The starting design is a nanobody of 113 residues, modelled against a thioredoxin from Bacillota.

Target sequence: MTLKKNILNVFLVIMIEEININQLEKLIENKEDFILQISLEQCPYCLELRSIEEDLVTENSITIYEYTVKTKNDNDIDYITSILPSLQYYPSIYKFTDGKFTNELDLSEWNDLEERLINWLDKNKIN

Starting design: QVQLVESGGGLVQPGRSLRLSCAASGYIYRIDYMAWYRQAPGKQRELVASIFINGNTDYADSVKGRFTISRDNGKNTVYLQMNSLKPEDTAVYYCNVNIGLYWGQGTQVTVSS

This is the structural model for those sequences.
Amino acid sequence: MTLKKNILNVFLVIMIEEININQLEKLIENKEDFILQISLEQCPYCLELRSIEEDLVTENSITIYEYTVKTKNDNDIDYITSILPSLQYYPSIYKFTDGKFTNELDLSEWNDLEERLINWLDKNKIN
Amino acid sequence: QVQLVESGGGLVQPGRSLRLSCAASGYIYRIDYMAWYRQAPGKQRELVASIFINGNTDYADSVKGRFTISRDNGKNTVYLQMNSLKPEDTAVYYCNVNIGLYWGQGTQVTVSS
């Protein structure tokens, strides 16, 4: 009966929420758990990842906060590199727990990205 | 530890040309973006030209038609061909790889009579 009433199968999507530096600072100050994606404006790898994320369907609601580095404005990049000293490429995806970096999706390999992204998000999802 | 090394700067007369080069001394995983910035005394650092791995380029309005950015992906090297140089092009020119992540020490370009 429940499955037949789920003719409205709820397919959850990844919600990408762009944030500015003040919003990121508040997430950290409040010691929140969150997933942070760092992208570079116009970067081809970032556009490819975004296309994959926008097409993903998941069993759980997942929010990714995204900070996009601007090609003509670097005033905030020093803060980003101070909280993420391991940042070496764009895009990159990090898990924060209690306002601190704790885990990173390994994007040094650019294969099977959809499957790897789903698996990583499921393991690192926020309750 | 990766270092970016700029070369090709110098003192030239107005109307002349210079070619800047920038090479990485070590491994940088996945170079997406390479750029030249410049900073004149008392001014903010400004983007001069950028090139993405897909070949897309962008230029400051003040250099369009005079400067050309290019890259050699096999050598992880970026170039800036600077033609028709003007005194207002006088600055320290900095190489950047992957915005905010890797910067060179800068090379001086002086355009003066």

Numbering runs sequentially along each chain, not by an antibody scheme. In the binder's CDR1, Tyr29 and Arg30 lie against the target around Tyr89, while Asp32 meets target Cys43, Pro44 and Tyr45. From CDR2, Phe52 covers target Gln42 to Pro44, and Asp58 forms a salt bridge with target Lys72. CDR3 sets Ile99 against target Leu40, Val69 and Thr71, and Leu101 along target Leu87 to Tyr90.

All structures and outcomes here are computed, not measured, with the effect of each replacement inferred from the predicted interface. Each step alters the template, meaning the best design so far.

The first step is Tyr102→Phe in CDR3, where the tyrosine only grazes target Gln88. The predicted verdict is improved binding, and Phe102 enters the template. The new ring rests on Gln88. Binder Asn98 and Arg30 gain hydrogen bonds to the backbone of target Gln88 and Tyr90, respectively, while binder Tyr29 loses its bond to target Ser108. Shedding the hydroxyl may let the ring and its neighbors settle closer.

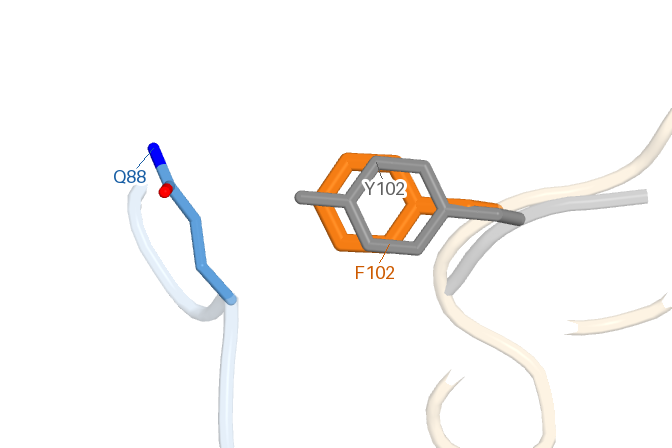
Tyr102→Phe beside target Gln88, with the old side chain gray, the new one orange and target residues blue. In every panel, a dashed line is a polar contact in that particular model; the text counts only contacts that most of the models share.

Ile28→Leu alters a CDR1 residue with no steady hold on the target. The call is that predicted binding is flat, so Ile28 stays. Leucine finds no lasting partner either, and exchanging such similar side chains probably matters little here.

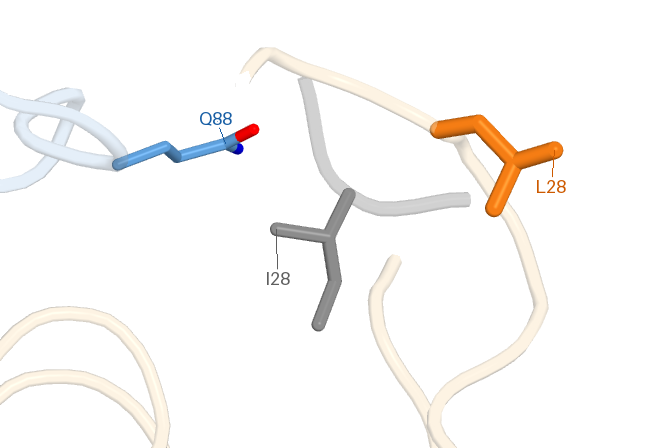
Ile28→Leu, drawn with target Gln88.

Leu101→Tyr replaces a CDR3 side chain lying on target Leu87, Gln88 and Tyr90. Introducing it leaves predicted affinity about the same, and it is not retained. Tyrosine keeps Leu87 and Gln88 but gives up Tyr90, while binder Tyr37 gains a hydrogen bond to the backbone of target Thr71. The larger ring seems to trade contacts without net benefit.

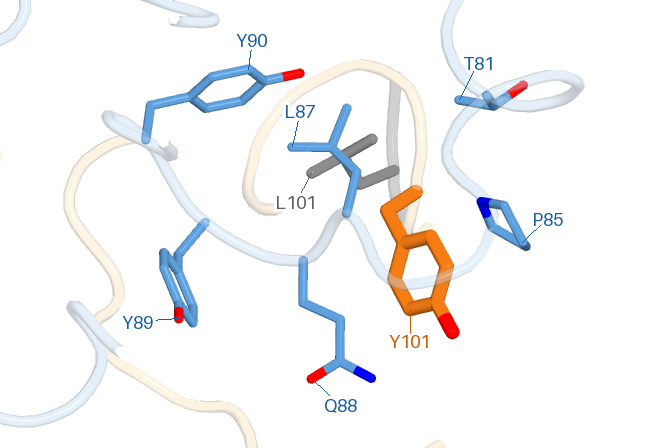
Leu101→Tyr among target Leu87, Gln88, Tyr89 and Tyr90.

Phe52→Tyr adds a hydroxyl to the CDR2 ring that touches target Leu40, Gln42, Cys43, Pro44 and Thr71. Should it be made, recognition is expected to continue much as before, so the template keeps phenylalanine. Tyrosine lies on target Glu41 and Gln42, hydrogen-bonding to Glu41, and binder Asn54 and Asn56 bond to Gln42. These polar gains may offset the lost packing and some bonds forfeited by binder Arg30 and Asp32.

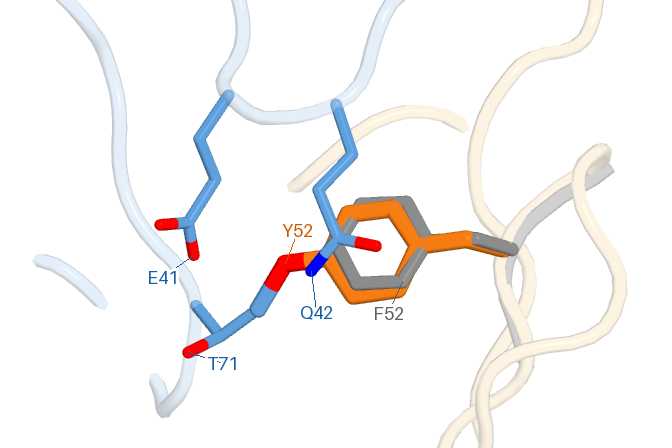
Phe52→Tyr near target Glu41, Gln42 and Thr71, with the old binder laid onto the new pose.

Asn54→Ile changes a CDR2 residue resting on target Pro44. Placed in the template, it shifts predicted binding unfavorably and is dropped. Isoleucine still touches Pro44, but binder Asp32 loses its packing and hydrogen bond with target Tyr45. A branched, nonpolar side chain may disturb the way neighboring loops meet this helix.

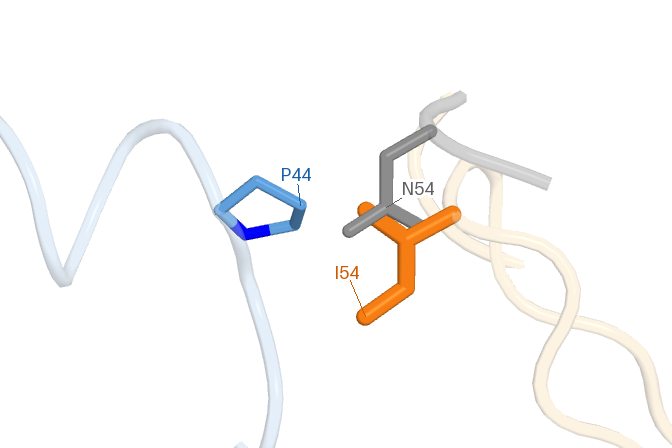
Asn54→Ile against target Pro44.

The next step pairs Tyr33→Trp in CDR1 with Leu101→Ile in CDR3. The tyrosine contacts target Leu40 and Thr71, and the leucine target Leu87, Gln88 and Tyr90. The computed verdict is improved binding, and both replacements are carried forward. Trp33 rests on Leu40 without Thr71, while Ile101 keeps the partners leucine had. A broader ring or a differently branched chain could fit more snugly, but the contacts show no clear cause, and neither replacement can be credited alone.

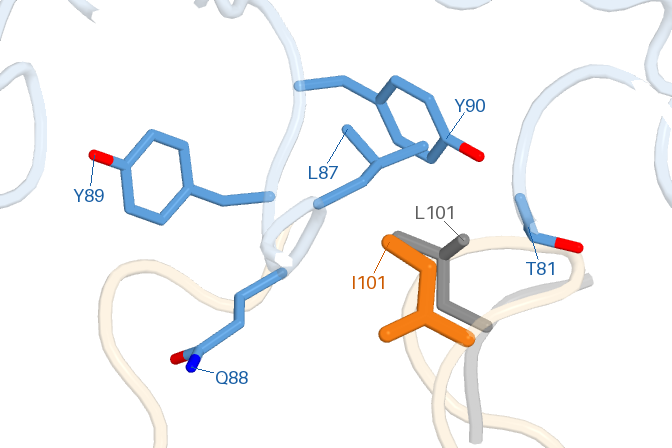
Leu101→Ile beside target Leu87, Gln88, Tyr89 and Tyr90.

Phe52→Ile and Asn54→Arg come together in CDR2, where the ring now spans target Leu40 and Gln42 to Pro44, and the asparagine touches Pro44. Here the prediction is that binding is down, and neither is kept. Ile52 only skims the target from Glu41 to Pro44, whereas Arg54 reaches Pro44 and Tyr45. Losing the ring's broad face is a plausible cause, although the arginine may share responsibility.

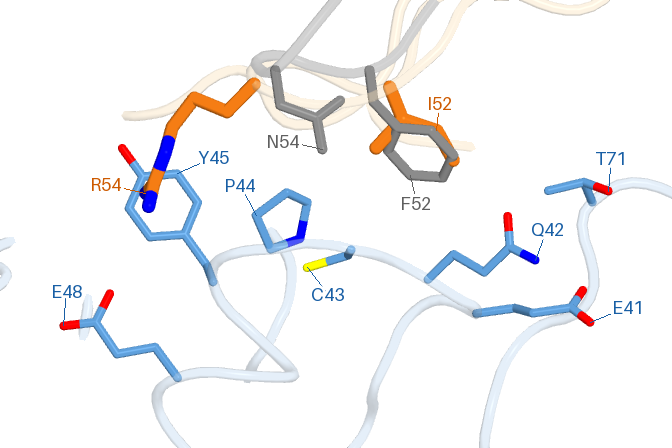
Phe52→Ile and Asn54→Arg along target Glu41 to Tyr45.

Gly100→Leu puts a bulky side chain on a CDR3 residue that just brushes target Ile77 and Thr81. Introducing it lowers predicted affinity, so glycine remains. Leucine does pack against Ile77, but the backbone hydrogen bond from binder Ile99 to target Tyr90 disappears. Glycine permits backbone angles that other residues resist, and the loop may need that freedom to make the bond.

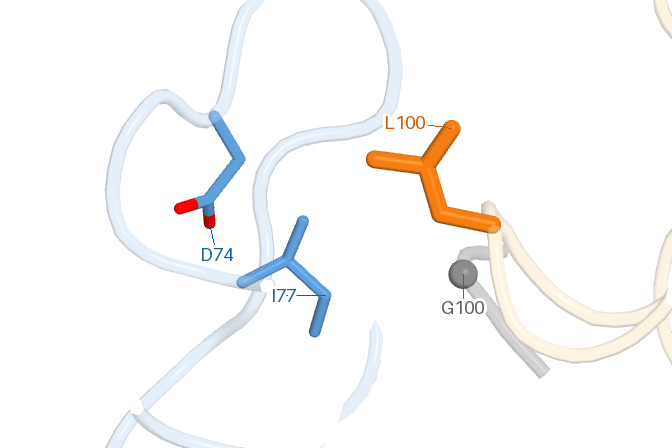
Gly100→Leu near target Asp74 and Ile77.

Ile99→Val shortens the CDR3 side chain that meets target Leu40, Val69 and Thr71, at the residue whose backbone bonds to target Tyr90. With this replacement, recognition is expected to stay about level, and the template is unchanged. Valine retains Leu40, Val69 and the backbone bond, while binder Trp33 takes over Thr71. That compensation may explain why the missing carbon costs so little.

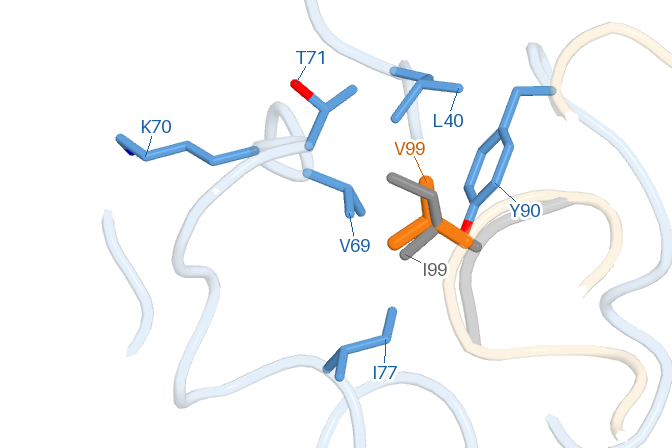
Ile99→Val among target Leu40, Val69, Thr71, Ile77 and Tyr90.

Tyr29→Gly in CDR1 is combined with Asn98→Arg in CDR3. The tyrosine lies on target Tyr89 and Ser108, while the asparagine touches target Tyr90 and bonds to the backbone of Gln88. In the template, the pair shifts predicted binding sharply for the worse and is discarded. Gly29 has no stable contact. Arg98 bonds to the backbone of target Lys70 and, through its own backbone, to Tyr90, while binder Arg30 loses target Tyr89 and Pro91. Removing the ring and inserting a long charged chain could each unseat the binder, and their effects cannot be separated.

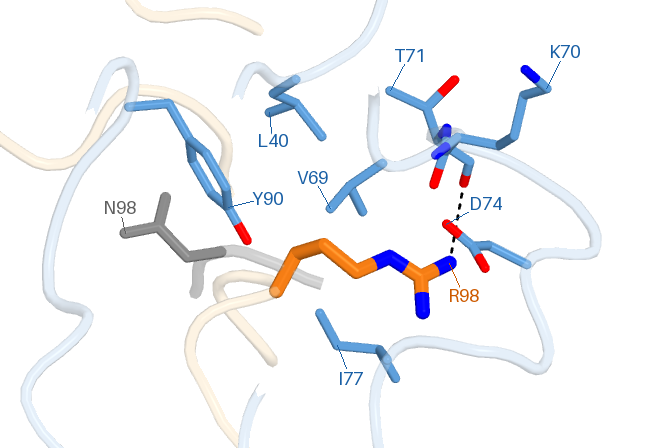
Asn98→Arg near target Lys70, Thr71 and Tyr90, with the old binder laid onto the new pose.

Arg30→Ile replaces a CDR1 residue that lies against target Tyr45, Tyr89 and Trp110 and hydrogen-bonds to the backbone of Tyr90, Pro91 and Leu107. The modelled verdict is reduced binding, so arginine stays. Isoleucine preserves contact with Tyr45 and Trp110 but makes none of those bonds. Nonpolar bulk apparently reproduces only part of the role of arginine, whose long chain ends in donors well suited to backbone carbonyls.

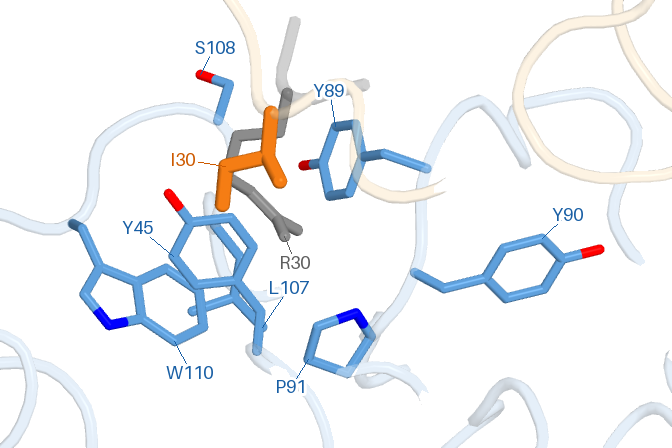
Arg30→Ile among target Tyr45, Tyr89, Tyr90, Pro91, Leu107 and Trp110.

Ile31→Val trims a CDR1 residue in glancing contact with target Tyr45. The computed call is that binding is essentially flat, and Ile31 is retained. Valine touches Tyr45 just as lightly, which suggests that this side chain contributes little directly.

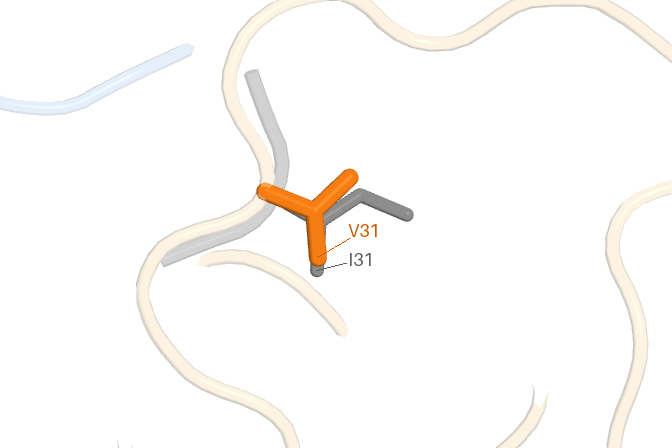
Ile31→Val, with no target residue near enough to be drawn.

Phe52→Leu, made alone, replaces the CDR2 ring covering target Leu40, Gln42, Cys43 and Pro44. Introducing it greatly decreases predicted affinity, and phenylalanine stays. Leucine holds only Gln42. Since tyrosine is tolerated and both designs with an aliphatic residue here fare worse, this stretch of the target seems to need a broad, flat ring, beyond mere hydrophobicity.

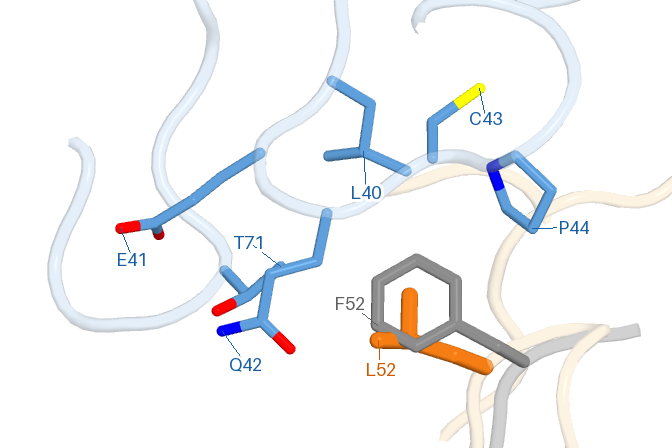
Phe52→Leu beside target Leu40 to Pro44 and Thr71.

Asp32→Asn neutralizes a CDR1 residue that contacts target Cys43 and Tyr45 and bonds to the backbone of Tyr45. Should it be made, recognition is predicted to deteriorate, so it is set aside. Asparagine turns to target Leu40 and the backbone of Tyr90, while binder Arg30 loses its bonds to target Tyr90 and Pro91. Tyr45 lies near the start of a helix, where exposed backbone NH groups favor a carboxylate, which may explain the preference for aspartate.

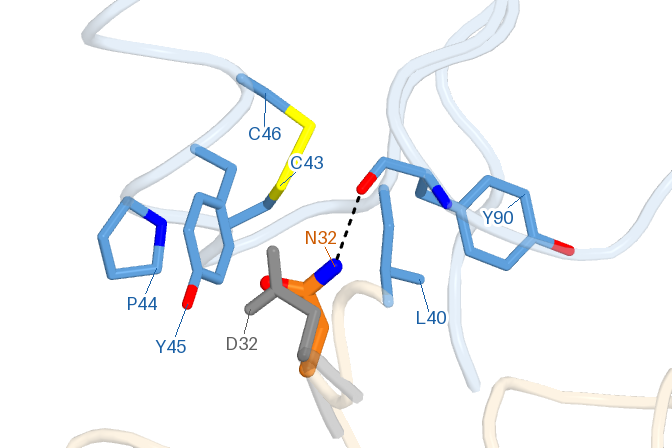
Asp32→Asn among target Leu40, Cys43, Pro44, Tyr45 and Tyr90.

Arg30→Glu reverses the charge of the CDR1 residue that meets target Tyr45, Tyr89 and Trp110 and bonds to the nearby backbone. Placed in the template, it causes a large drop in predicted binding and is not kept. Glutamate scarcely reaches Tyr45, and binder Tyr29 and Ile101 lose target Tyr89 and Gln88, respectively. A carboxylate cannot donate hydrogen bonds to carbonyls, and it lacks the nonpolar contact that probably softens the loss with isoleucine.

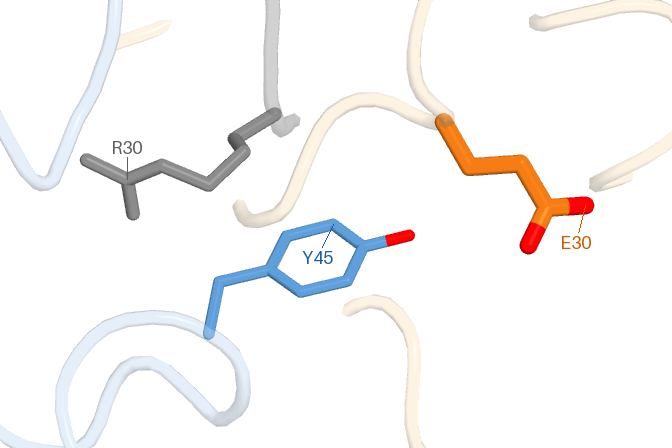
Arg30→Glu near target Tyr45, with the old binder laid onto the new pose.

Asn54→Ile returns, now in the template carrying Trp33 and Ile101, where the asparagine still rests on target Pro44. The predicted verdict is again reduced binding, and Asn54 remains. Isoleucine keeps Pro44, but binder Asp32 once more loses its packing on target Tyr45, and binder Arg30 loses bonds to target Tyr90 and Pro91. The recurrence suggests an indirect cost, paid in CDR1.

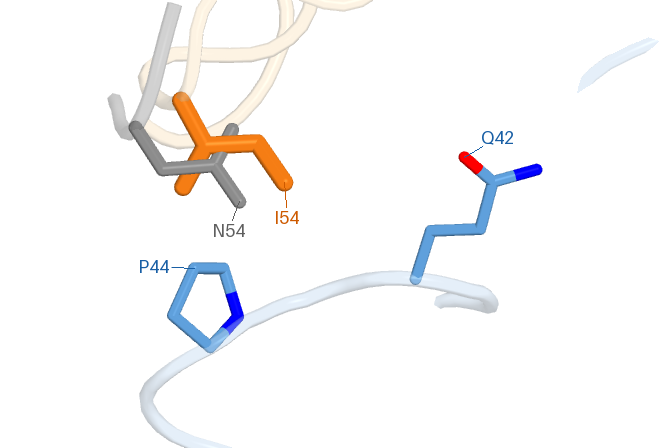
Asn54→Ile beside target Gln42 and Pro44.

Ile99→Phe enlarges the CDR3 side chain on target Leu40, Val69 and Thr71, at the residue whose backbone bonds to target Tyr90. The call is that predicted binding is up, and Phe99 joins the template. The ring keeps all these contacts and adds packing against target Ile77 and Tyr90, although binder Asn98 no longer rests on Tyr90. This largely nonpolar patch appears to have room that neither valine nor isoleucine fills.

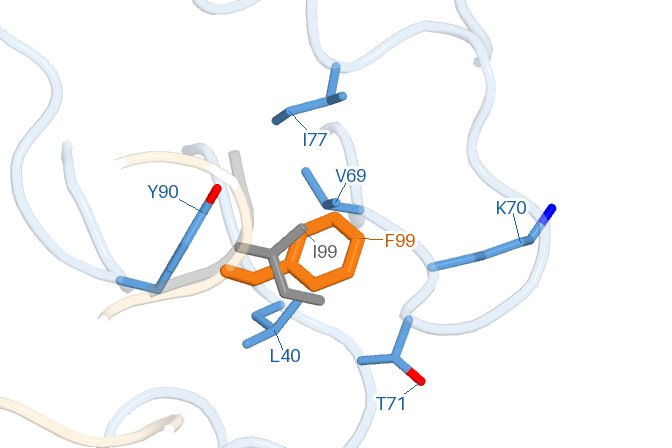
Ile99→Phe among target Leu40, Val69, Thr71, Ile77 and Tyr90.

The best design overall therefore carries Tyr33→Trp, Ile99→Phe, Leu101→Ile and Tyr102→Phe. Its interface is modelled with confidence, and its predicted binding is far better than that of the starting design.

Final design: QVQLVESGGGLVQPGRSLRLSCAASGYIYRIDWMAWYRQAPGKQRELVASIFINGNTDYADSVKGRFTISRDNGKNTVYLQMNSLKPEDTAVYYCNVNFGIFWGQGTQVTVSS

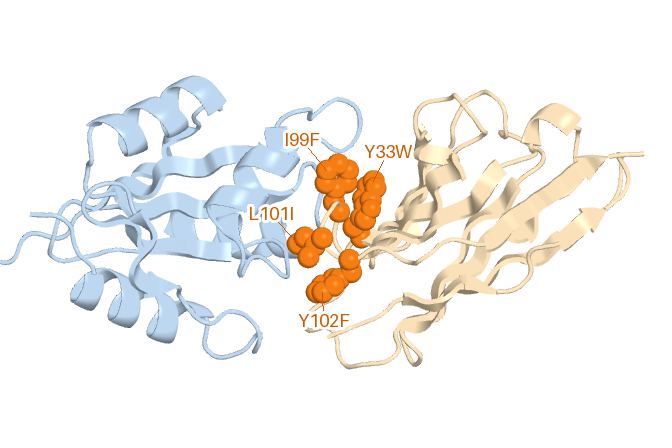
The whole final complex, with the target pale blue, the binder pale orange and side chains that differ from the start as orange spheres.

For this target, the predictions favor aromatic packing supported by hydrogen bonds to the target's backbone. Binder position 52 needs a ring, phenylalanine or tyrosine, beside target Gln42, and position 99 does best with phenylalanine in the patch around target Leu40, Val69, Ile77 and Tyr90. Phe102 suits target Gln88, while Trp33 and Ile101 are supported as a pair. Among the binder's polar residues, Arg30 is favored for the backbone of target Tyr90, Pro91 and Leu107, Asp32 for the helix at target Tyr45, and Asn54 beside target Pro44. The salt bridge from binder Asp58 to target Lys72 is present in the best design but untested.

Conservative changes at binder positions 28 and 31 make little predicted difference. The models argue against aliphatic residues at 52, isoleucine at 30 or 54, asparagine at 32, leucine in place of Gly100, the combination of Gly29 with Arg98, and especially a negative charge at 30. Added bulk is favored where it extends packing while the backbone hydrogen bonds stay in place.